Student: What are we starting from?

Target, a DUF3244 domain-containing protein from Aequorivita: MKKLLTLIAFLLVSFVYGQENNNTDYSSTISMEPSEVSSSALLNFEFSDASTIKYIISRNDIDVSTKEISKNEGLQMVKADFSFLENGTYEIRFLIDEVEVKKIAFRKI

Starting nanobody: EVQLQASGGGFVQPGGSLRLSCAASGASLDDGIMGWFRQAPGKEREFVSAITDGPIPDHYYADSVKGRFTISRDNSKNTVYLQMNSLRAEDTATYYCAWFENTESRPGRSYWGQGTQVTVSS

Predicted complex (target, then binder):
Amino acid sequence: MKKLLTLIAFLLVSFVYGQENNNTDYSSTISMEPSEVSSSALLNFEFSDASTIKYIISRNDIDVSTKEISKNEGLQMVKADFSFLENGTYEIRFLIDEVEVKKIAFRKI
Amino acid sequence: EVQLQASGGGFVQPGGSLRLSCAASGASLDDGIMGWFRQAPGKEREFVSAITDGPIPDHYYADSVKGRFTISRDNSKNTVYLQMNSLRAEDTATYYCAWFENTESRPGRSYWGQGTQVTVSS
Repeated sequence: MKKLLTLIAFLLVSFVYGQENNNTDYSSTISMEPSEVSSSALLNFEFSDASTIKYIISRNDIDVSTKEISKNEGLQMVKADFSFLENGTYEIRFLIDEVEVKKIAFRKI
Repeated sequence: EVQLQASGGGFVQPGGSLRLSCAASGASLDDGIMGWFRQAPGKEREFVSAITDGPIPDHYYADSVKGRFTISRDNSKNTVYLQMNSLRAEDTATYYCAWFENTESRPGRSYWGQGTQVTVSS
């Protein structure tokens, strides 16, 4: 009885760790250029999985824009229009399955 | 259907230069984003450079090539170029060009060319 319950608990913990480890693979594969944006930025998604990627632009911890990108399997690039943003310092956060996988600071100029 | 033909690779000494070409058929290059990527044996493919759609494109470079590589587009020949100067051994790779549909609201199409080999060695 005790050994079976211990095995079940171990399997559950291993399952949870597996899911969390997959999320960290995205942080090195998502990039944005340039860091000082006059109108548009290039978003680059250098990972193979098809995904729905949400990005949230915020200033002073206030969200000013939320968008979703439908990504096919394979590497993908998207030109994002930031011309609507007032000049200033922002953060863009990228989420996959509602988990933040990348955060980038940039300036609108 | 978009088809891409990459060419211009070769052998060059460190410090040398090469110009890669990516000719497209089946779509106008300024209707999407053109990118250059490279892959060395045993390594993952990595971004090198990109030129965006539209009549006034933006140009993007990976930090490792910034200042040494220049991307350009000739719409009359439906061709994108990568001018590679001050080449280093670390630039040795198969170089691939790709075209990406610029869309956020639906899964964008992408097409990849065959690779062209760049070898930098003394």

Tutor: Every structure and outcome here is computed, and none has been checked by experiment. Numbering runs sequentially along each chain, not by an antibody scheme.

The nanobody sits against the target's strands and neighbouring loops. Its I33, F37, F47, A50 and F100 gather around target M77, while F37 and W112 cover target L75. In CDR2, T52 and D53 meet target K79, and CDR3 reaches across to target K67, I69, S70 and N72.

Student: What does E104Q do in CDR3?

Tutor: Predicted binding is essentially unchanged. Glutamine gives up the salt bridge to target K67 and the hydrogen bond to Y55, but keeps touching I69 and V78 and bonds to the K79 backbone. The charge seems dispensable, though we keep the starting sequence as the working design.

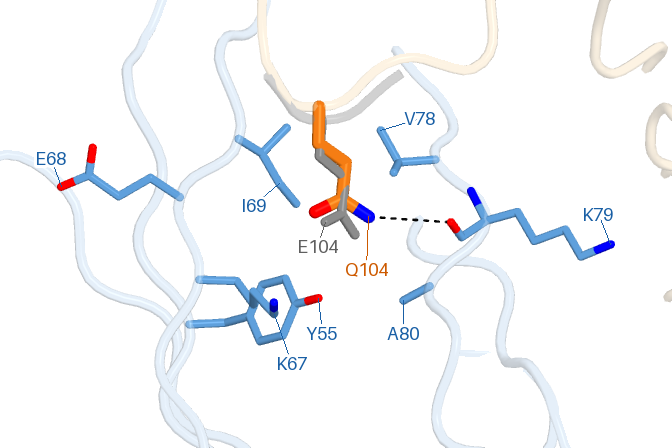
E104Q, with the old side chain gray, the new one orange and target residues, including Y55, K67 and K79, blue. Dashes in these pictures mark polar contacts in a single prediction; the text goes by what most predictions agree on, which may be fewer bonds.

Student: And P107L?

Tutor: It reduces predicted binding. Proline rests against target S70 and N72, whereas this candidate cannot be placed reliably. The rigid ring may help shape CDR3.

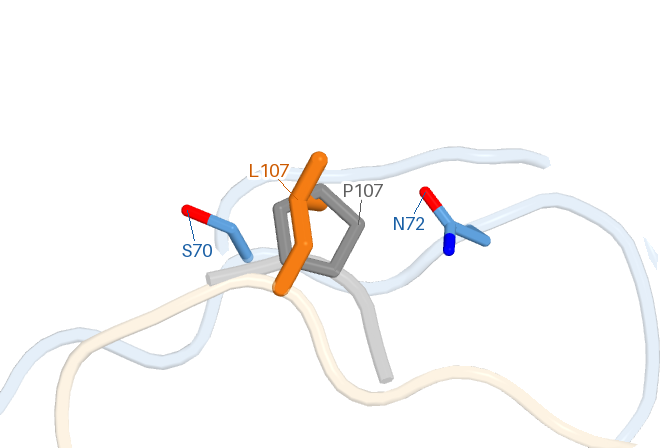
P107L beside target S70 and N72.

Student: How about T103V?

Tutor: Predicted binding holds steady. Both similarly sized side chains only graze target Q76 and V78, although binder E104 loses its bond to target Y55.

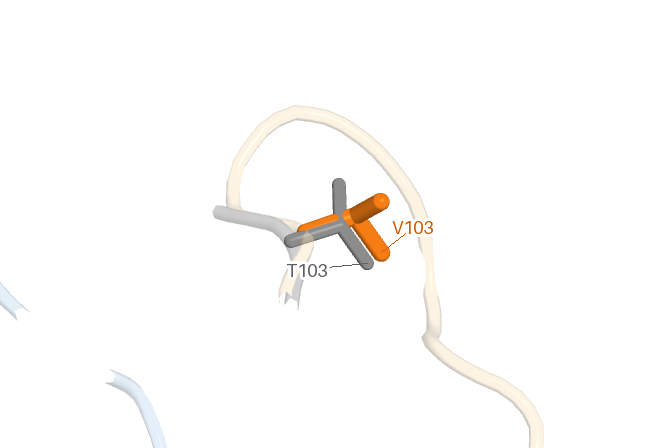
T103V, with no target residue near enough to draw.

Student: And T103L, at the same spot?

Tutor: Here predicted binding is reduced. Leucine makes no lasting contact, and binder E104 comes away from target I69. Perhaps the loop suits the compact, beta-branched shape that threonine and valine share.

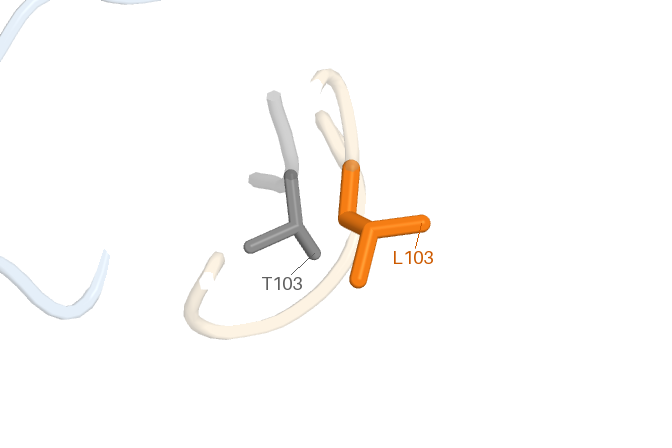
T103L, with no target residue within drawing range.

Student: What about T52R in CDR2?

Tutor: Predicted binding falls. Threonine lies against target K79, and with arginine no dependable arrangement emerges. A long positive side chain beside that lysine could both crowd and repel it.

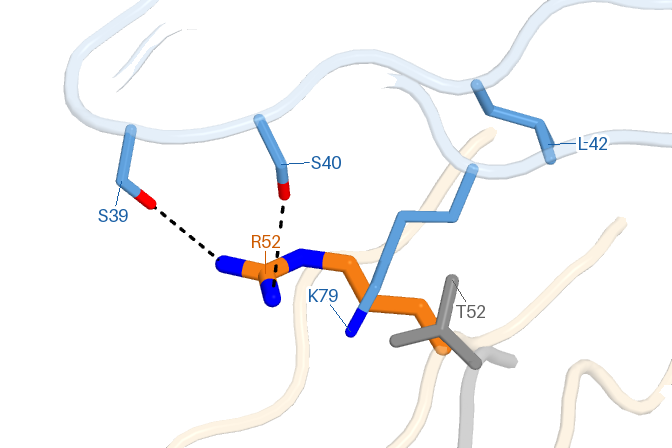
T52R near target S40, L42 and K79.

Student: What happens with D53E and E104R together?

Tutor: The pair reduces predicted binding and leaves the pose uncertain. The original residues form salt bridges with target K79 and K67, respectively. Arginine near K67 might be repelled, but lengthening binder D53 could also be responsible.

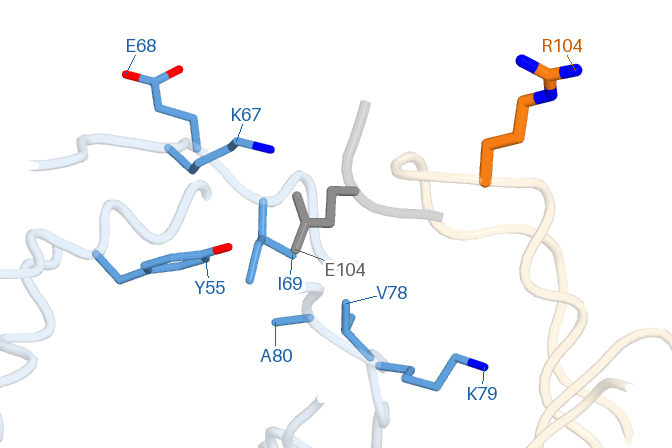
E104R, laid onto the earlier design's pose, near target Y55, K67 and K79.

Student: And F100L with S110N?

Tutor: Predicted binding is reduced. Leucine keeps phenylalanine's contact with target M77 but loses Q76. Asparagine bonds to the backbone of target L75, which serine only brushes. The smaller leucine may cover too little, but the edits cannot be separated.

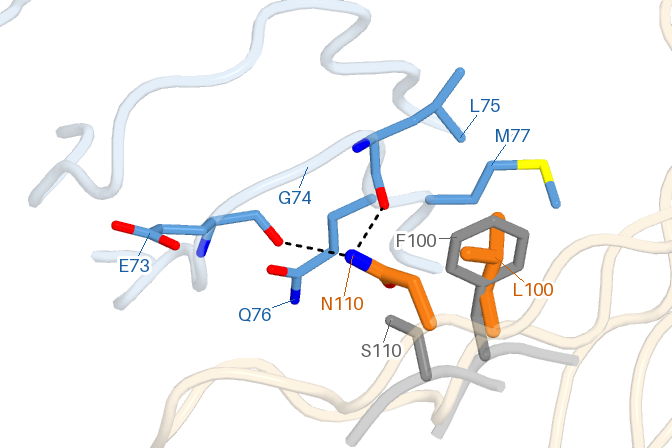
F100L and S110N beside target L75, Q76 and M77.

Student: What comes of T52V with D58E?

Tutor: Predicted binding is improved, and this becomes the working design. Valine retains the contact with target K79, plausibly suiting the lysine's hydrocarbon stem. Glutamate lies along K79 and forms a salt bridge, where aspartate hardly touches it. Binder Y60 also gains target A41, while binder D53 and E104 lose their salt bridges. This candidate alone cannot show which edit helps.

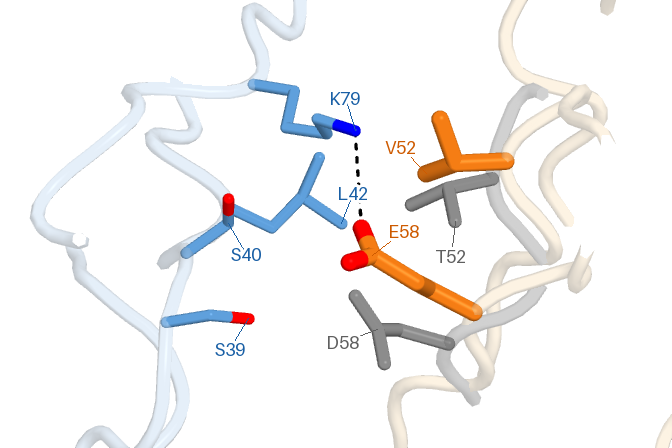
T52V and D58E near target S40, L42 and K79.

Student: From there, what does E58Y do?

Tutor: It lowers predicted binding. Tyrosine hydrogen-bonds to target S38 and S39 but abandons K79, and binder E104 loses its backbone bond to target S70. Neutral hydrogen bonds apparently fail to replace the charge pair.

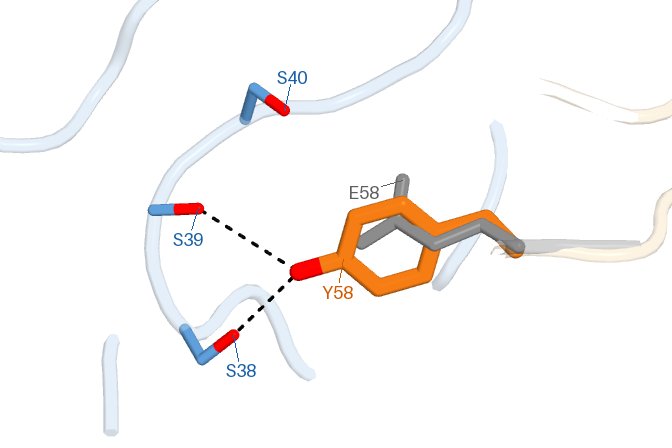
E58Y, with the old binder laid onto the new pose, beside target S38, S39 and S40.

Student: How do E101W and P107I fare?

Tutor: Predicted binding is reduced. Tryptophan, like glutamate, merely skims the target. Isoleucine adds target I69 and Q76 to proline's contacts and makes a backbone bond to N72, but binder N102 and E104 lose bonds to the target's backbone. Losing proline may again disturb the loop, though tryptophan could contribute.

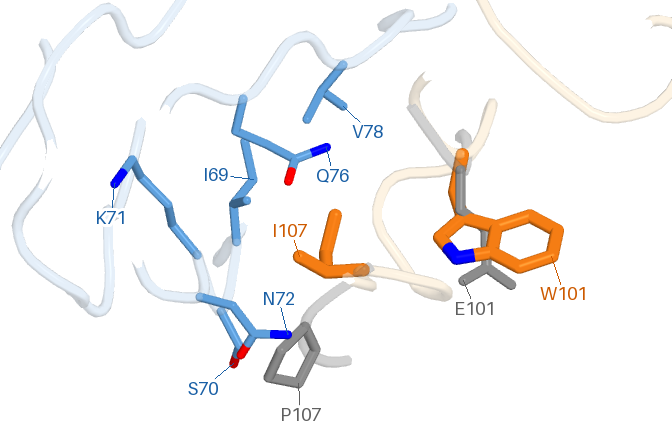
E101W and P107I, with target I69, S70, N72 and Q76 among the residues drawn.

Student: And S105T?

Tutor: Predicted binding stays about level. Either residue only grazes target S70, so the extra methyl group seems to matter little. We keep serine.

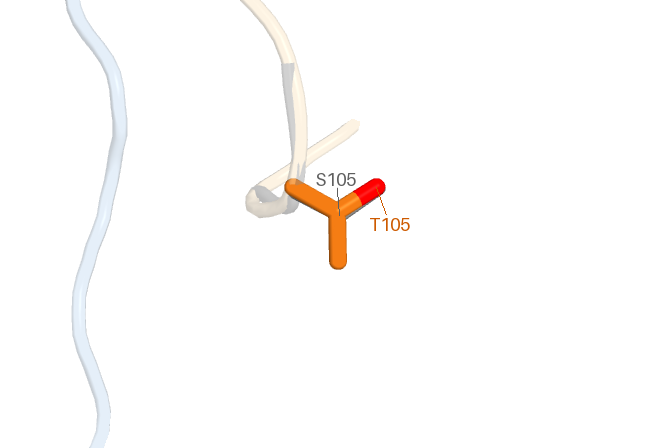
S105T, with no target residue close enough to show.

Student: What if E58D restores the aspartate?

Tutor: Predicted binding is about the same. With binder V52 present, aspartate also forms a salt bridge with target K79, though without glutamate's packing. That suggests T52V supplies most of the earlier gain and either acid serves. The working design keeps E58.

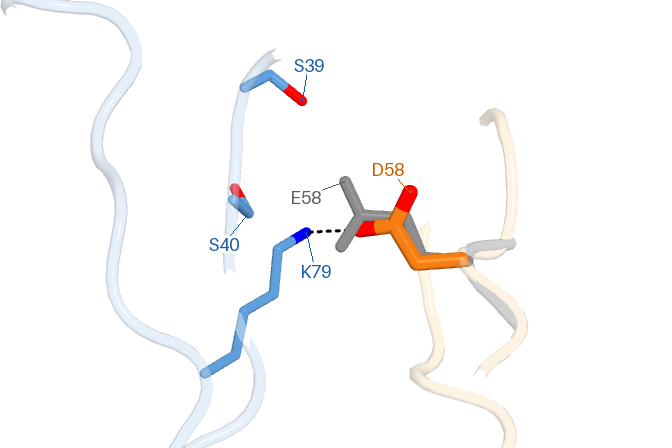
E58D near target S39, S40 and K79.

Student: What about F100L with R106I?

Tutor: Together they reduce predicted binding. Leucine touches both target Q76 and M77 this time, and position 106 stays marginal to target S70. However, binder I33 loses target L42, and binder N102 slips off target K79. F100L is common to two weaker candidates, but is never tested alone.

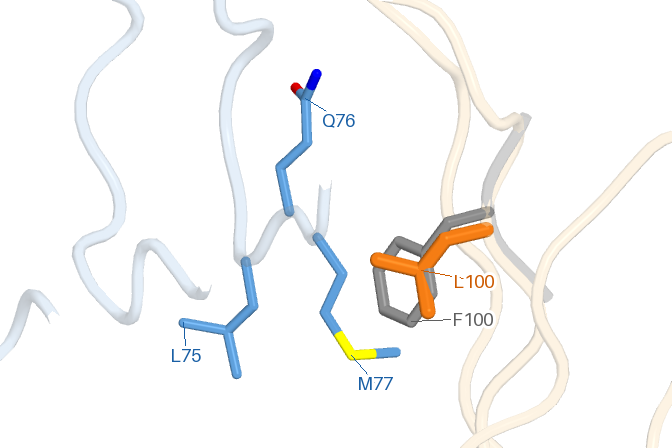
F100L against target L75, Q76 and M77.

Student: And I33D with S105A?

Tutor: Predicted binding is greatly reduced, and the pose shifts. Isoleucine in CDR1 contacts target L42, M77 and V78, whereas aspartate scarcely reaches M77. Binder F37 and F47 lose M77 too. Alanine gives up only a faint touch on target S70, so the likelier cause is placing a charge against a hydrophobic patch.

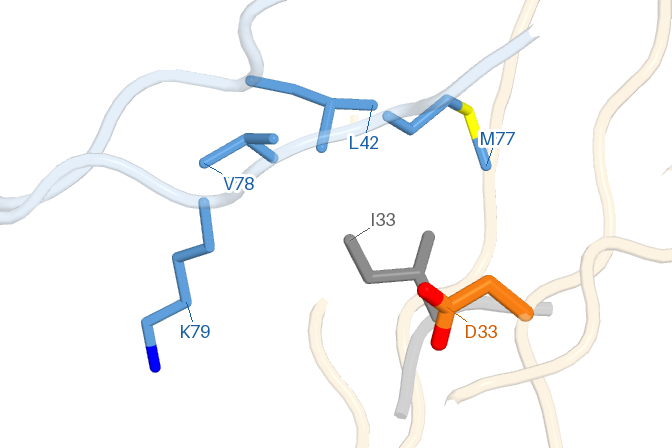
I33D near target L42, M77, V78 and K79.

Student: What does F100K do?

Tutor: It improves predicted binding by a large margin and joins the working design. Phenylalanine lies against target Q76 and M77. Lysine stays against Q76 and adds a hydrogen bond to the target L75 backbone. Its long stem can pack while its tip donates a bond, which neither phenylalanine nor leucine can offer from its side chain.

The framework resettles too, which may contribute. Binder R45 forms a salt bridge with target E46, F37 meets that same residue, and binder E44 reaches target S28. Binder I33 and F47 shed some hydrophobic contacts.

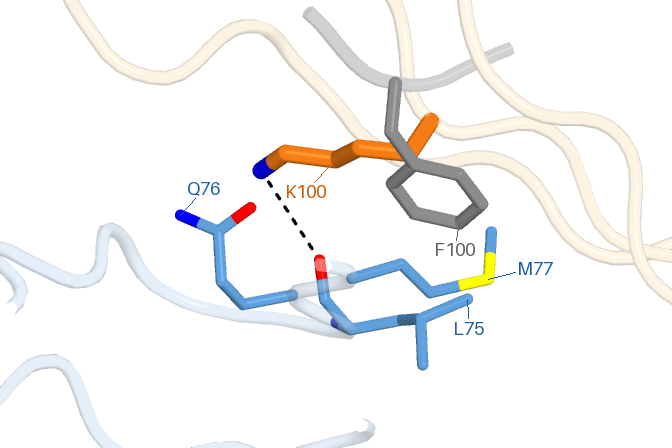
F100K beside target L75, Q76 and M77.

Student: How about S105T with G108R?

Tutor: Predicted binding drops sharply. Position 105 has no stable contact either way, and arginine makes a backbone bond to target N72, which glycine only brushes here. The contacts don't explain the loss. Since S105T alone is neutral in an earlier design, I suspect the loop needs glycine's backbone freedom.

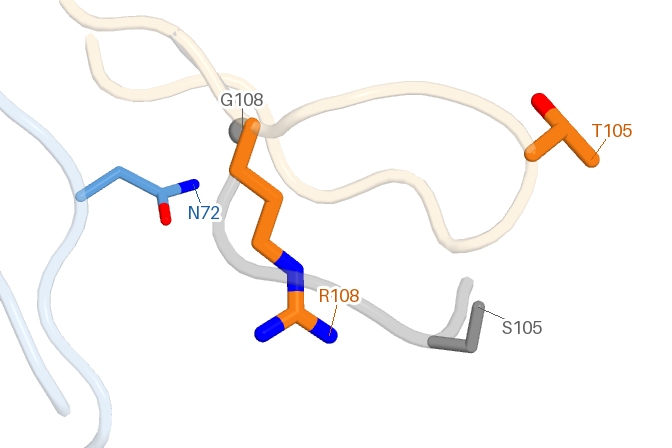
S105T and G108R, with target N72 drawn.

Student: And M34I with N102E?

Tutor: Predicted binding is improved, so both enter the working design. Neither position holds a lasting target contact before or after. Binder V52 regains contact with target K79, while binder P107 loses a backbone bond to target N72. The effect may be indirect, through loop shape or charge, and neither edit can be credited alone.

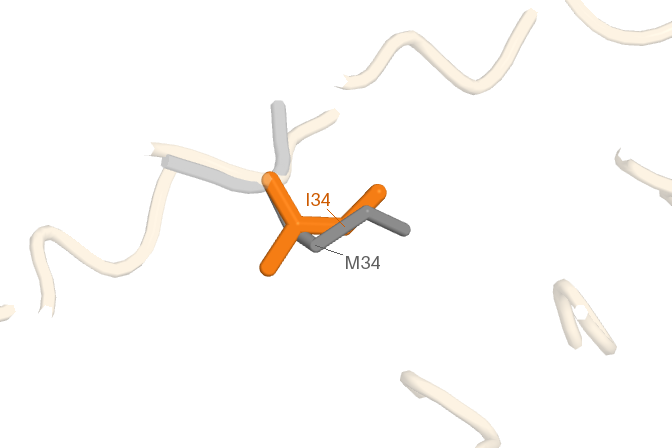
M34I, with no target residue near enough to appear.

Student: Which design is best overall?

Tutor: The one carrying M34I, T52V, D58E, F100K and N102E. Its predicted binding is greatly improved over the start, and its interface is modelled with confidence.

Final nanobody: EVQLQASGGGFVQPGGSLRLSCAASGASLDDGIIGWFRQAPGKEREFVSAIVDGPIPEHYYADSVKGRFTISRDNSKNTVYLQMNSLRAEDTATYYCAWKEETESRPGRSYWGQGTQVTVSS

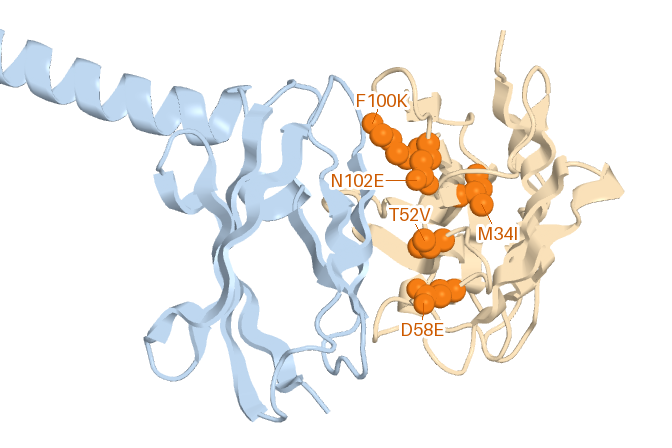
The whole final complex, with the target pale blue, the binder pale orange and side chains that differ from the start as orange spheres.

Student: So what does this target want from a binder?

Tutor: The predictions favor hydrophobic cover with polar partners around it. Binder I33, F37 and W112 cover target M77 and L75, while F47 and Y60 cover the area around target L42. At binder position 100 they favor lysine, which in the final design hydrogen-bonds to target N72, Q76 and the L75 backbone.

For target K79, they favor a small hydrophobic residue at binder position 52 and an acid at 58. Binder R45 supplies a positive partner for target E46. In CDR3, they favor a compact residue at 103 and, more tentatively, keeping P107 and G108 beside target N72.

They disfavor arginine at binder position 52, tyrosine at 58 and leucine at 103 or 107. On the evidence of paired edits only, they also argue against aspartate at 33, leucine at 100 and arginine at 104 or 108.